# Reshaping a nanobody against a histidine phosphatase family protein

Our starting design is a 119-residue nanobody that sits against a histidine phosphatase family protein from Bacillales, touching it mostly through CDR3, with help from the other loops and the framework.

Target sequence: MTTIAFIRHGETDWNIERRAQGCMDIPLNEQGIKQARALAERLRAEKWDAIYASPLSRAFKTAEAIQELTGLDIVPDDRLREISFGETEGTTEAERIERWGEDWIQLELGRETNELADIRWQEVLREIVQNHENQKVLIVTHGALLVRIYKSLLQDKTDKWYGLNNTSLSIFKLQDQNWSCELFNCQKHLEEANTI

Starting nanobody: QLQLVETGGGLVKPGGSLRLSCVVSGFKNSLYYMAWVRQAPGKELEWVSSINAKKGKKYYEDSVKGRFTISTDNAKNTLYLQMSSLKPEDTAVYYCAREDEDDYDIAYWGQGTQVTVSS

The predicted pose of the binder on its target:
Amino acid sequence: MTTIAFIRHGETDWNIERRAQGCMDIPLNEQGIKQARALAERLRAEKWDAIYASPLSRAFKTAEAIQELTGLDIVPDDRLREISFGETEGTTEAERIERWGEDWIQLELGRETNELADIRWQEVLREIVQNHENQKVLIVTHGALLVRIYKSLLQDKTDKWYGLNNTSLSIFKLQDQNWSCELFNCQKHLEEANTI
Amino acid sequence: QLQLVETGGGLVKPGGSLRLSCVVSGFKNSLYYMAWVRQAPGKELEWVSSINAKKGKKYYEDSVKGRFTISTDNAKNTLYLQMSSLKPEDTAVYYCAREDEDDYDIAYWGQGTQVTVSS
Repeated sequence: MTTIAFIRHGETDWNIERRAQGCMDIPLNEQGIKQARALAERLRAEKWDAIYASPLSRAFKTAEAIQELTGLDIVPDDRLREISFGETEGTTEAERIERWGEDWIQLELGRETNELADIRWQEVLREIVQNHENQKVLIVTHGALLVRIYKSLLQDKTDKWYGLNNTSLSIFKLQDQNWSCELFNCQKHLEEANTI
Repeated sequence: QLQLVETGGGLVKPGGSLRLSCVVSGFKNSLYYMAWVRQAPGKELEWVSSINAKKGKKYYEDSVKGRFTISTDNAKNTLYLQMSSLKPEDTAVYYCAREDEDDYDIAYWGQGTQVTVSS
């Protein structure tokens, strides 16, 4: 049985601005750093065996906060990067409307397809599971990619809104080739951080 | 500028019906995944229903299946939620929301409309 804890990176200024990030290397903001530390304090209470992370700084810095408290090395993997948003990277919706019109979402602007994204996260997850039998692994990655992963692991065929929070923690277990979800989109570590 | 304005809330007895409306401006609702979400007092936001006009698909949270119907009027750029067989646990502020495939940590939503189901 393998346990995977999925984590969305901490907050960036572009999350606040509603500016598409994709493959652009946007750093954590001050709040994102605090979130990552609160997450790390929560995670240090359990034993973990490995950390995998997207090499993009917002995800990698989130993982570094965990490394500081657990001593685990971080394994960066390009296949854990955010979905590429192509030409819309770096823009807000208002900017996309001004540049391409109200119908911009119908244009072919180079967004990575769901099929291509699914190929790469499935490959890396398969390798992680194979290398970590009976272990507990942390994976730090990005919102759009996590939605792809969760829809697959939950067998969710709906278009429901997940509302993934920055530094959200979701815990899945693989046993006998079956995935089960034990915790989804949890941010309890931030509730304690807000208590004086 | 993007705006979503919810109306149609109110006080209703258990078993009653309400129709919520959401007038959208600044984008065509037919091009996006549109949703209703709700927040009961002291609770987290809960997804209620979604419509994907491009695929012609409607989705419902299990507790509202068979009681709620999501729909659109694309000529009026308006999203609807028809609620029937209302229960006290349906009491919440209801928000019209747009999910964005390119930014899953942000949904656009309006000010909300209060629905109260009480004897």

Numbering runs sequentially along each chain and follows no antibody scheme. In the binder's CDR3, R98, D102 and D105 form salt bridges with the target's E93, R111 and R8, respectively. Binder Y104 rests on target G143, A144 and V147, while binder V37, E99 and A107 meet target W161. CDR1 lies against target D103, I105 and Q106, and CDR2 approaches target D159.

All structures and binding changes here come from a model's assessment of each interface, not from measurement. The baseline is the best design so far.

## Y32V and N52K

Do Y32V in CDR1 and N52K in CDR2 weaken or strengthen the association? They are predicted to weaken it greatly.

Binder Y32 hydrogen-bonds to target E93 and leans on target I105, while binder N52 only grazes target D159. Valine cannot supply that hydrogen bond, which may matter, but the variant has no reliable placement and the two swaps cannot be separated.

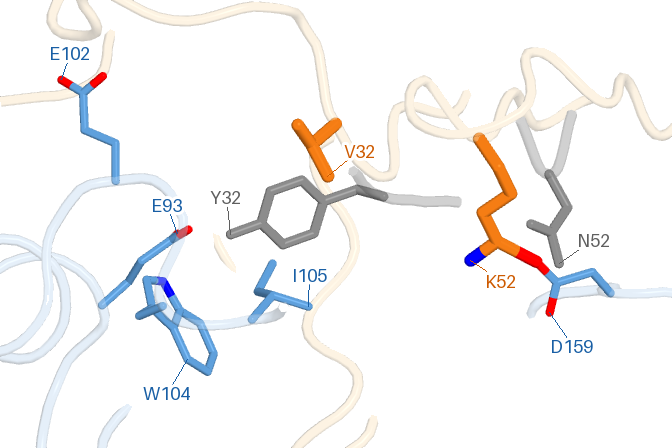
Y32V and N52K near target E93, I105 and D159, with old side chains gray, new ones orange and target residues blue. These views use one predicted model apiece and draw its polar contacts as dashes; the description keeps to bonds found in a majority of the models.

## E99D

Does the CDR3 variant E99D bind less well than the baseline? No, it is predicted to bind about as well.

The shorter acid still touches target W161 but loses the hydrogen bond to its backbone. The binder shifts, bringing its W47 onto W161, which perhaps compensates. The baseline stays.

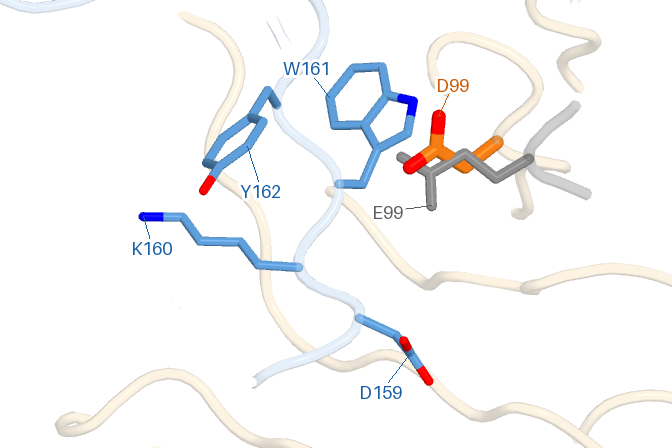
E99D beside target D159, K160, W161 and Y162.

## R98S and Y104L

Is the CDR3 variant with R98S and Y104L a stronger or weaker binder? Much weaker, by prediction.

Serine cannot reproduce the salt bridge to target E93, and leucine lacks the ring that rests by target A144 and V147. Either loss could hurt, but the new contacts are too uncertain to tell us more.

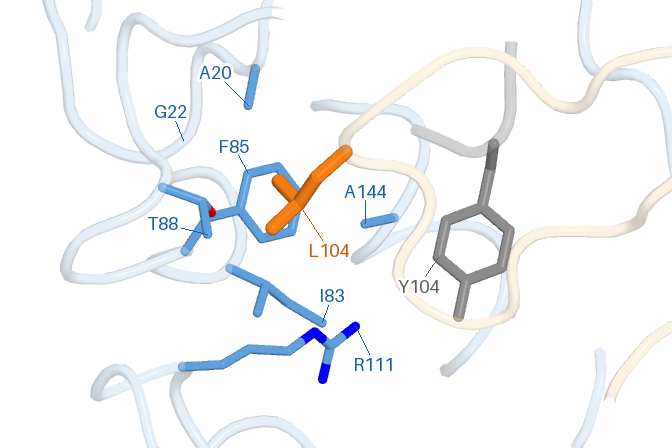
Y104L laid onto the earlier design's pose, near target F85, R111 and A144.

## Y104V and Y108G

If we swap in Y104V and Y108G, both in CDR3, does the binder hold on any differently? Yes, its modelled hold weakens.

Valine reaches target G143 but no longer A144 or V147, and glycine gives up the contact with target R18. The binder also shifts, losing several CDR1 contacts while its F27 finds target I97. Shrinking both aromatic residues probably leaves too little to fill the interface.

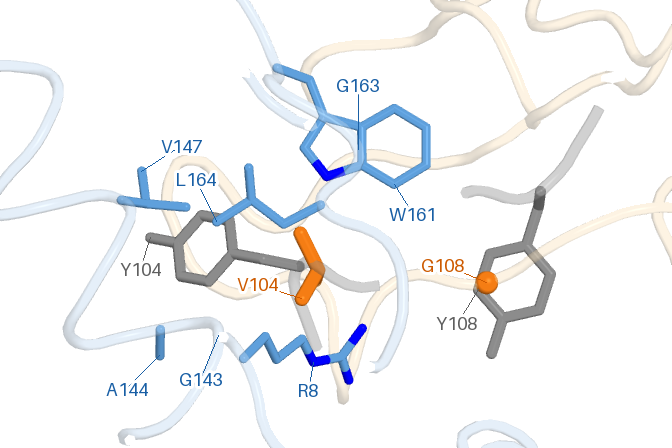
Y104V and Y108G with target G143, A144, V147 and W161.

## Y104S and I106R

Do Y104S and I106R in CDR3 raise binding? They don't; they lower it in the prediction.

Serine offers little to the nonpolar patch around target A144, and arginine puts a positive charge where isoleucine touches target R18. Poor packing and repulsion are both plausible, though there is no dependable pose to confirm either.

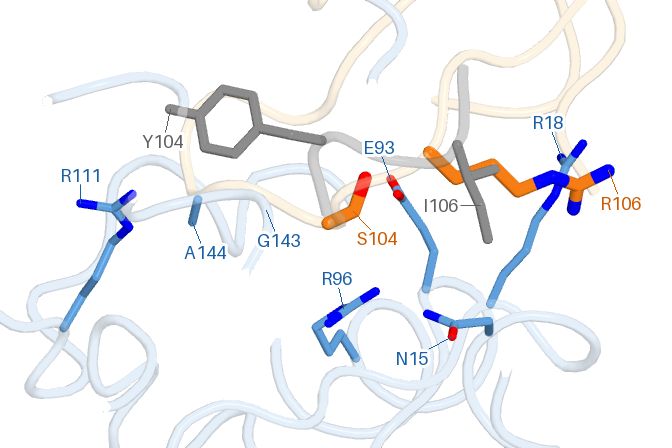
Y104S and I106R laid onto the earlier design's pose, near target R18, G143 and A144.

## K28N and Y104L

Which direction does binding move with K28N in CDR1 and Y104L in CDR3? Downward, as computed.

Asparagine removes the charge that pairs with target D103, and the ring at binder position 104 is gone again. The new arrangement is unresolved. Notice that Y104L fares worse with R98S than with K28N, hinting that binder R98 matters more than K28.

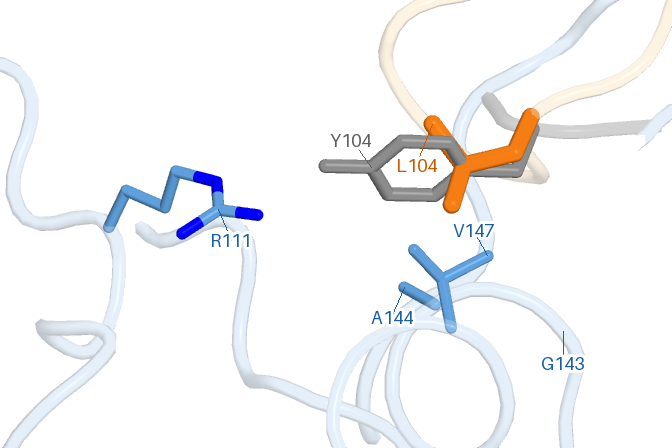
Y104L beside target R111, G143, A144 and V147.

## L31K

Does L31K in CDR1 weaken or strengthen the association? It sharply weakens the predicted association.

Leucine lies against target D103, I105 and Q106. You might expect lysine to pair with that aspartate, but no convincing pose emerges. Perhaps, in this arrangement, a charge is a poor replacement for nonpolar contact with target I105.

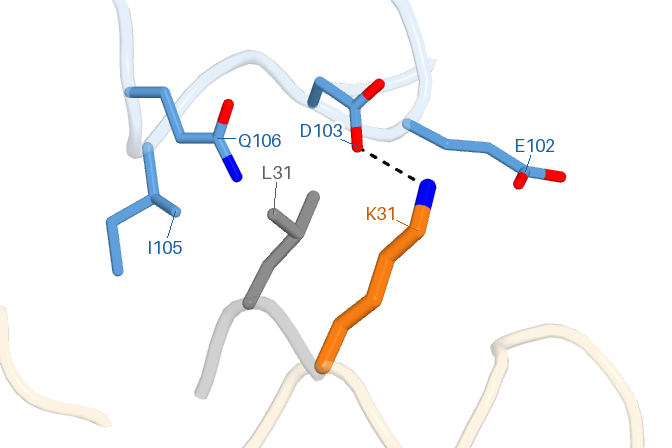
L31K near target E102, D103, I105 and Q106.

## N52D

Does the CDR2 variant N52D bind less well than the baseline? Yes, it is expected to bind less well.

Asparagine just brushes target D159, so an acid here might be repelled. Yet the earlier variant containing N52K also suffers, and neither has a trustworthy placement, so the contacts do not establish a simple charge rule.

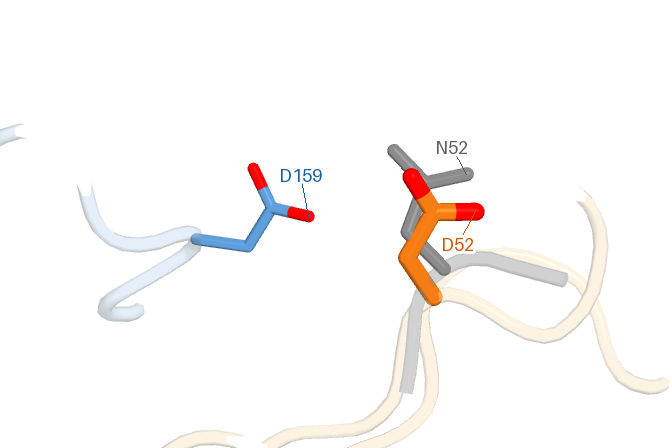
N52D beside target D159.

## D102L

Is the CDR3 variant D102L a stronger or weaker binder? Stronger, by prediction, and it replaces the starting design as our baseline.

Aspartate touches target F85 and forms a salt bridge with target R111. Leucine gives up that bridge but nestles against the target's F85, R96 and W104, with a backbone hydrogen bond to R111. Binder D103 now reaches target F85 too. This partly aromatic site appears to reward nonpolar packing over the charge pair.

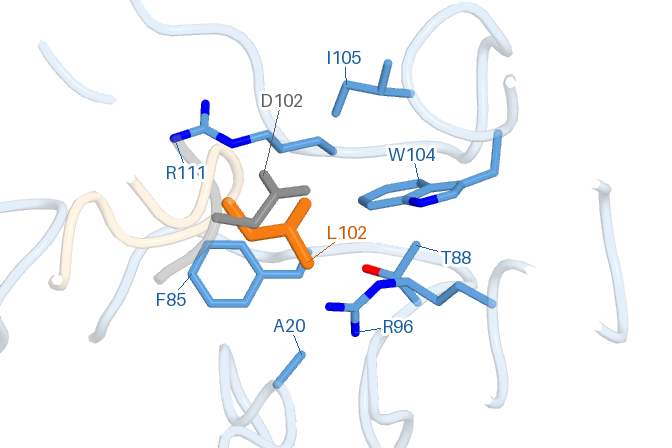
D102L among target F85, R96, W104 and R111.

## R98Y and L102W

With R98Y and L102W in CDR3, does the binder hold on any differently? Yes, it loses much of its predicted hold.

Tyrosine cannot form the salt bridge to target E93, and tryptophan may be too bulky for leucine's place by target F85 and W104. With two swaps and no settled pose, both explanations remain tentative.

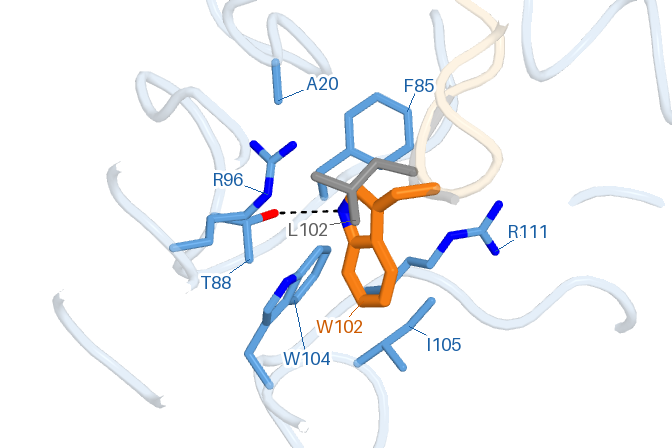
L102W with target F85, R96, W104 and R111.

## E101D

Does E101D in CDR3 raise binding? It doesn't; computed binding is about flat.

Glutamate rests on target I105, whereas aspartate makes a backbone hydrogen bond to target R111. Hydrogen bonds also appear elsewhere, to target D159, W161 and N15, while binder Y108 leaves target E93. Extra hydrogen bonds evidently need not improve a design, and we keep E101.

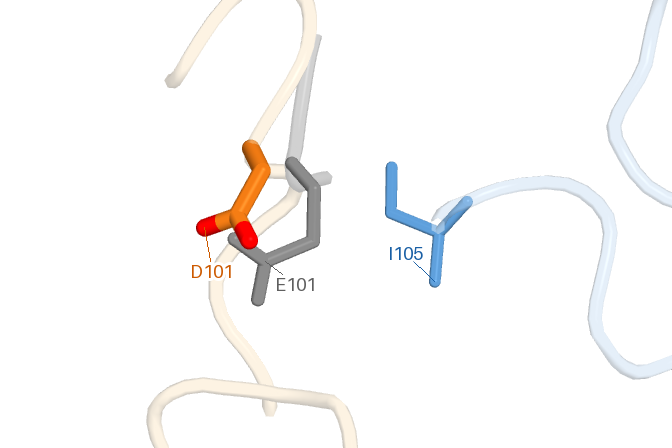
E101D beside target I105.

## E99I and D103T

Which way does binding move with E99I and D103T in CDR3? Far upward in the prediction, and both swaps join the baseline.

Isoleucine keeps glutamate's contact with target W161 but offers the ring a wholly nonpolar side chain. Threonine keeps target F85 and adds target A20. As the binder shifts, its Y33 meets target W161, its E44 moves away from the like charge of target E191, and its K28 loses the salt bridge to target D103. Removing acids beside aromatic residues probably helps, though neither swap can take the credit alone.

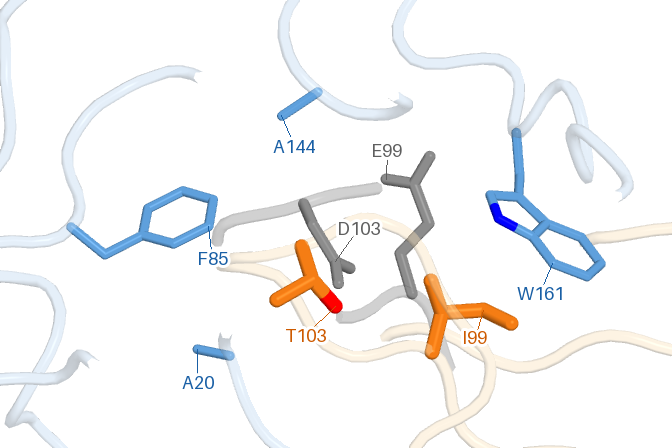
E99I and D103T with target A20, F85, A144 and W161.

## A53G and K57S

Do A53G and K57S in CDR2 weaken or strengthen the association? They strengthen it as modelled, and both are carried forward.

Lysine scarcely reaches target D159, while the compact serine hydrogen-bonds to it, although binder K55 loses its salt bridge to that residue. Binder position 53 makes no lasting contact before or after. Serine may fit better, or glycine may let the loop adjust.

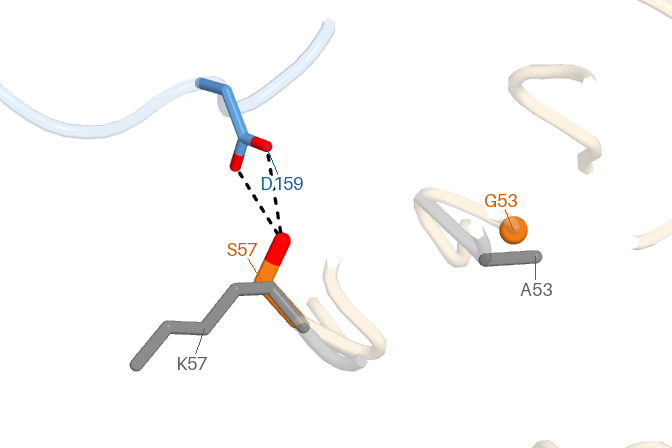
A53G and K57S with target D159.

## K55G

Does the CDR2 variant K55G bind less well than the baseline? No, about as well by prediction, and the baseline stands.

Lysine now only skims target D159, and glycine makes no stable contact. The hydrogen bond from binder S57 to D159 also disappears, which cautions us against crediting that bond alone for the previous result.

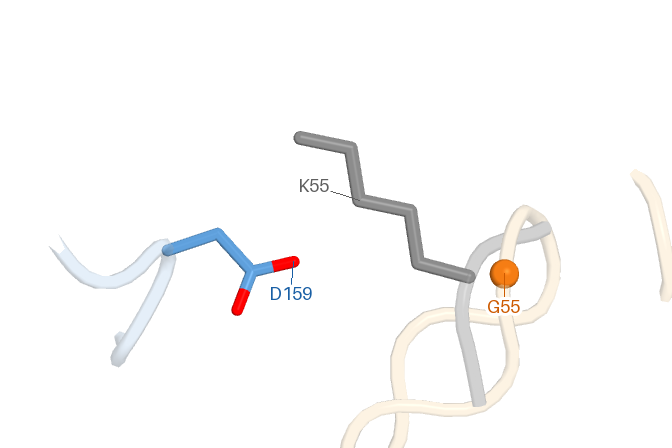
K55G near target D159.

## I99T and L102D

Is the CDR3 variant with I99T and L102D a stronger or weaker binder? It is predicted to be far weaker.

Threonine still touches target W161, though it is smaller and more polar than isoleucine. Aspartate regains the salt bridge to target R111 but loses the target's F85, R96 and W104. The binder shifts, recovering some early CDR1 contacts while its framework loses contacts with target E191 and E192. Once more, salt bridges seem a poor trade for nonpolar packing.

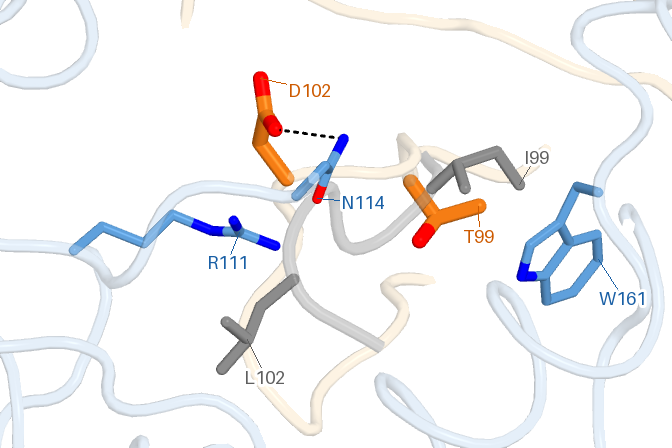
I99T and L102D near target R111, N114 and W161, with the old binder laid onto the new pose.

## I99L and D105R

If we swap I99L and D105R into CDR3, does the hold change? Yes, the computed hold becomes much weaker.

Leucine still meets target W161, but binder A35 and V37 lose touch with it. At binder position 105, arginine contacts target N15 and turns a salt bridge with target R8 into a meeting of positive charges. Repulsion is a likely contributor.

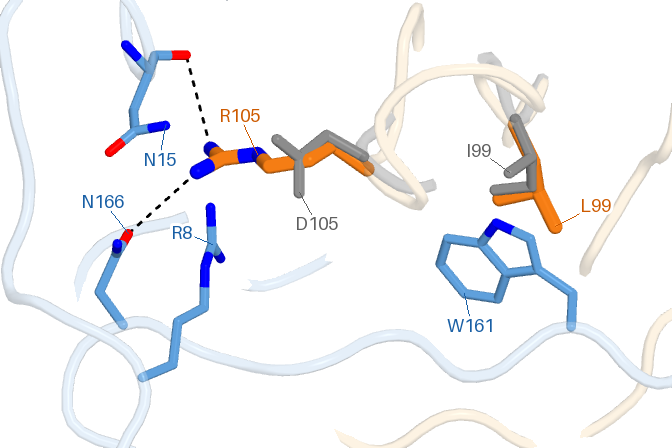
I99L and D105R with target R8, N15, W161 and N166.

## S57K and I99L

Do S57K in CDR2 and I99L in CDR3 raise binding? They don't; predicted binding falls, and neither is kept.

Lysine trades serine's hydrogen bond for a glancing contact with target D159. Leucine stays on target W161, but binder G42 loses its backbone hydrogen bond with target E192. That loss occurs in both I99L variants, so side-chain branching may affect how the framework sits. The milder decline here also suggests that D105R does harm of its own.

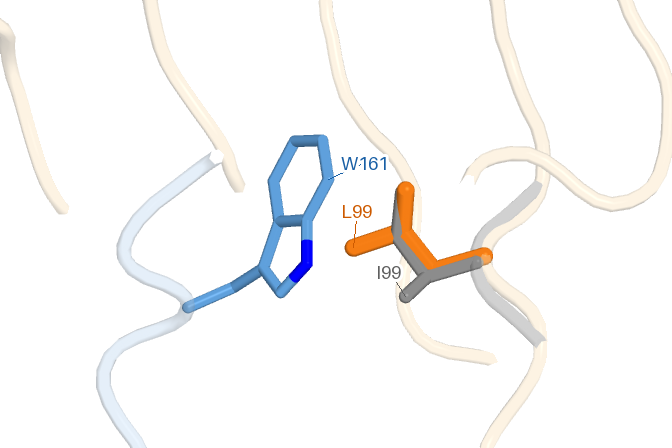
I99L beside target W161.

## What this target wants from a binder

The best design overall carries A53G, K57S, E99I, D102L and D103T. Its interface is confidently modelled, and it is predicted to bind far better than the start.

Final nanobody: QLQLVETGGGLVKPGGSLRLSCVVSGFKNSLYYMAWVRQAPGKELEWVSSINGKKGSKYYEDSVKGRFTISTDNAKNTLYLQMSSLKPEDTAVYYCARIDELTYDIAYWGQGTQVTVSS

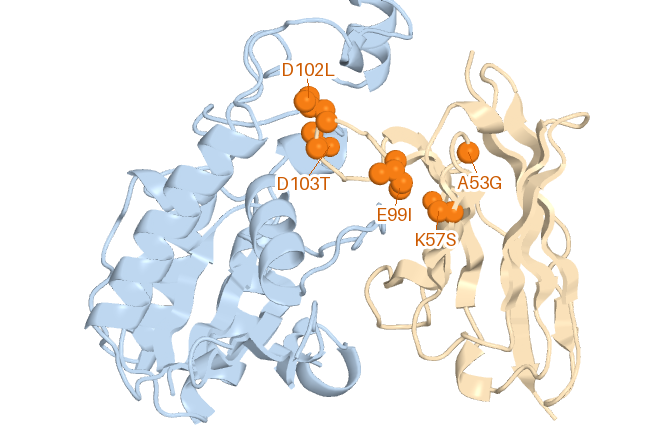
The whole final complex, with the target pale blue, the binder pale orange and side chains that differ from the start as orange spheres.

The predictions favor a CDR3 with uncharged side chains facing the target's aromatic residues. The clearest case is binder L102, against target F85 and W104. Binder I99 on target W161 and binder T103 by target A20 and F85 are supported as a pair. The binder's Y33, A35, V37, W47 and I106 complete the packing around W161.

They also favor keeping binder Y104 on target A144 and V147, a positive R98 opposite target E93, and a negative D105 opposite target R8, although that evidence comes from paired swaps. Near target D159, they prefer a CDR2 with neutral N52 and the small pair G53 and S57.

The predictions argue against an acid at binder position 52 or 102 and, in the starting pose, lysine at 31. Less certainly, they warn against tryptophan at 102, leucine or threonine in place of I99, a smaller side chain at 104, and a positive charge facing target R8.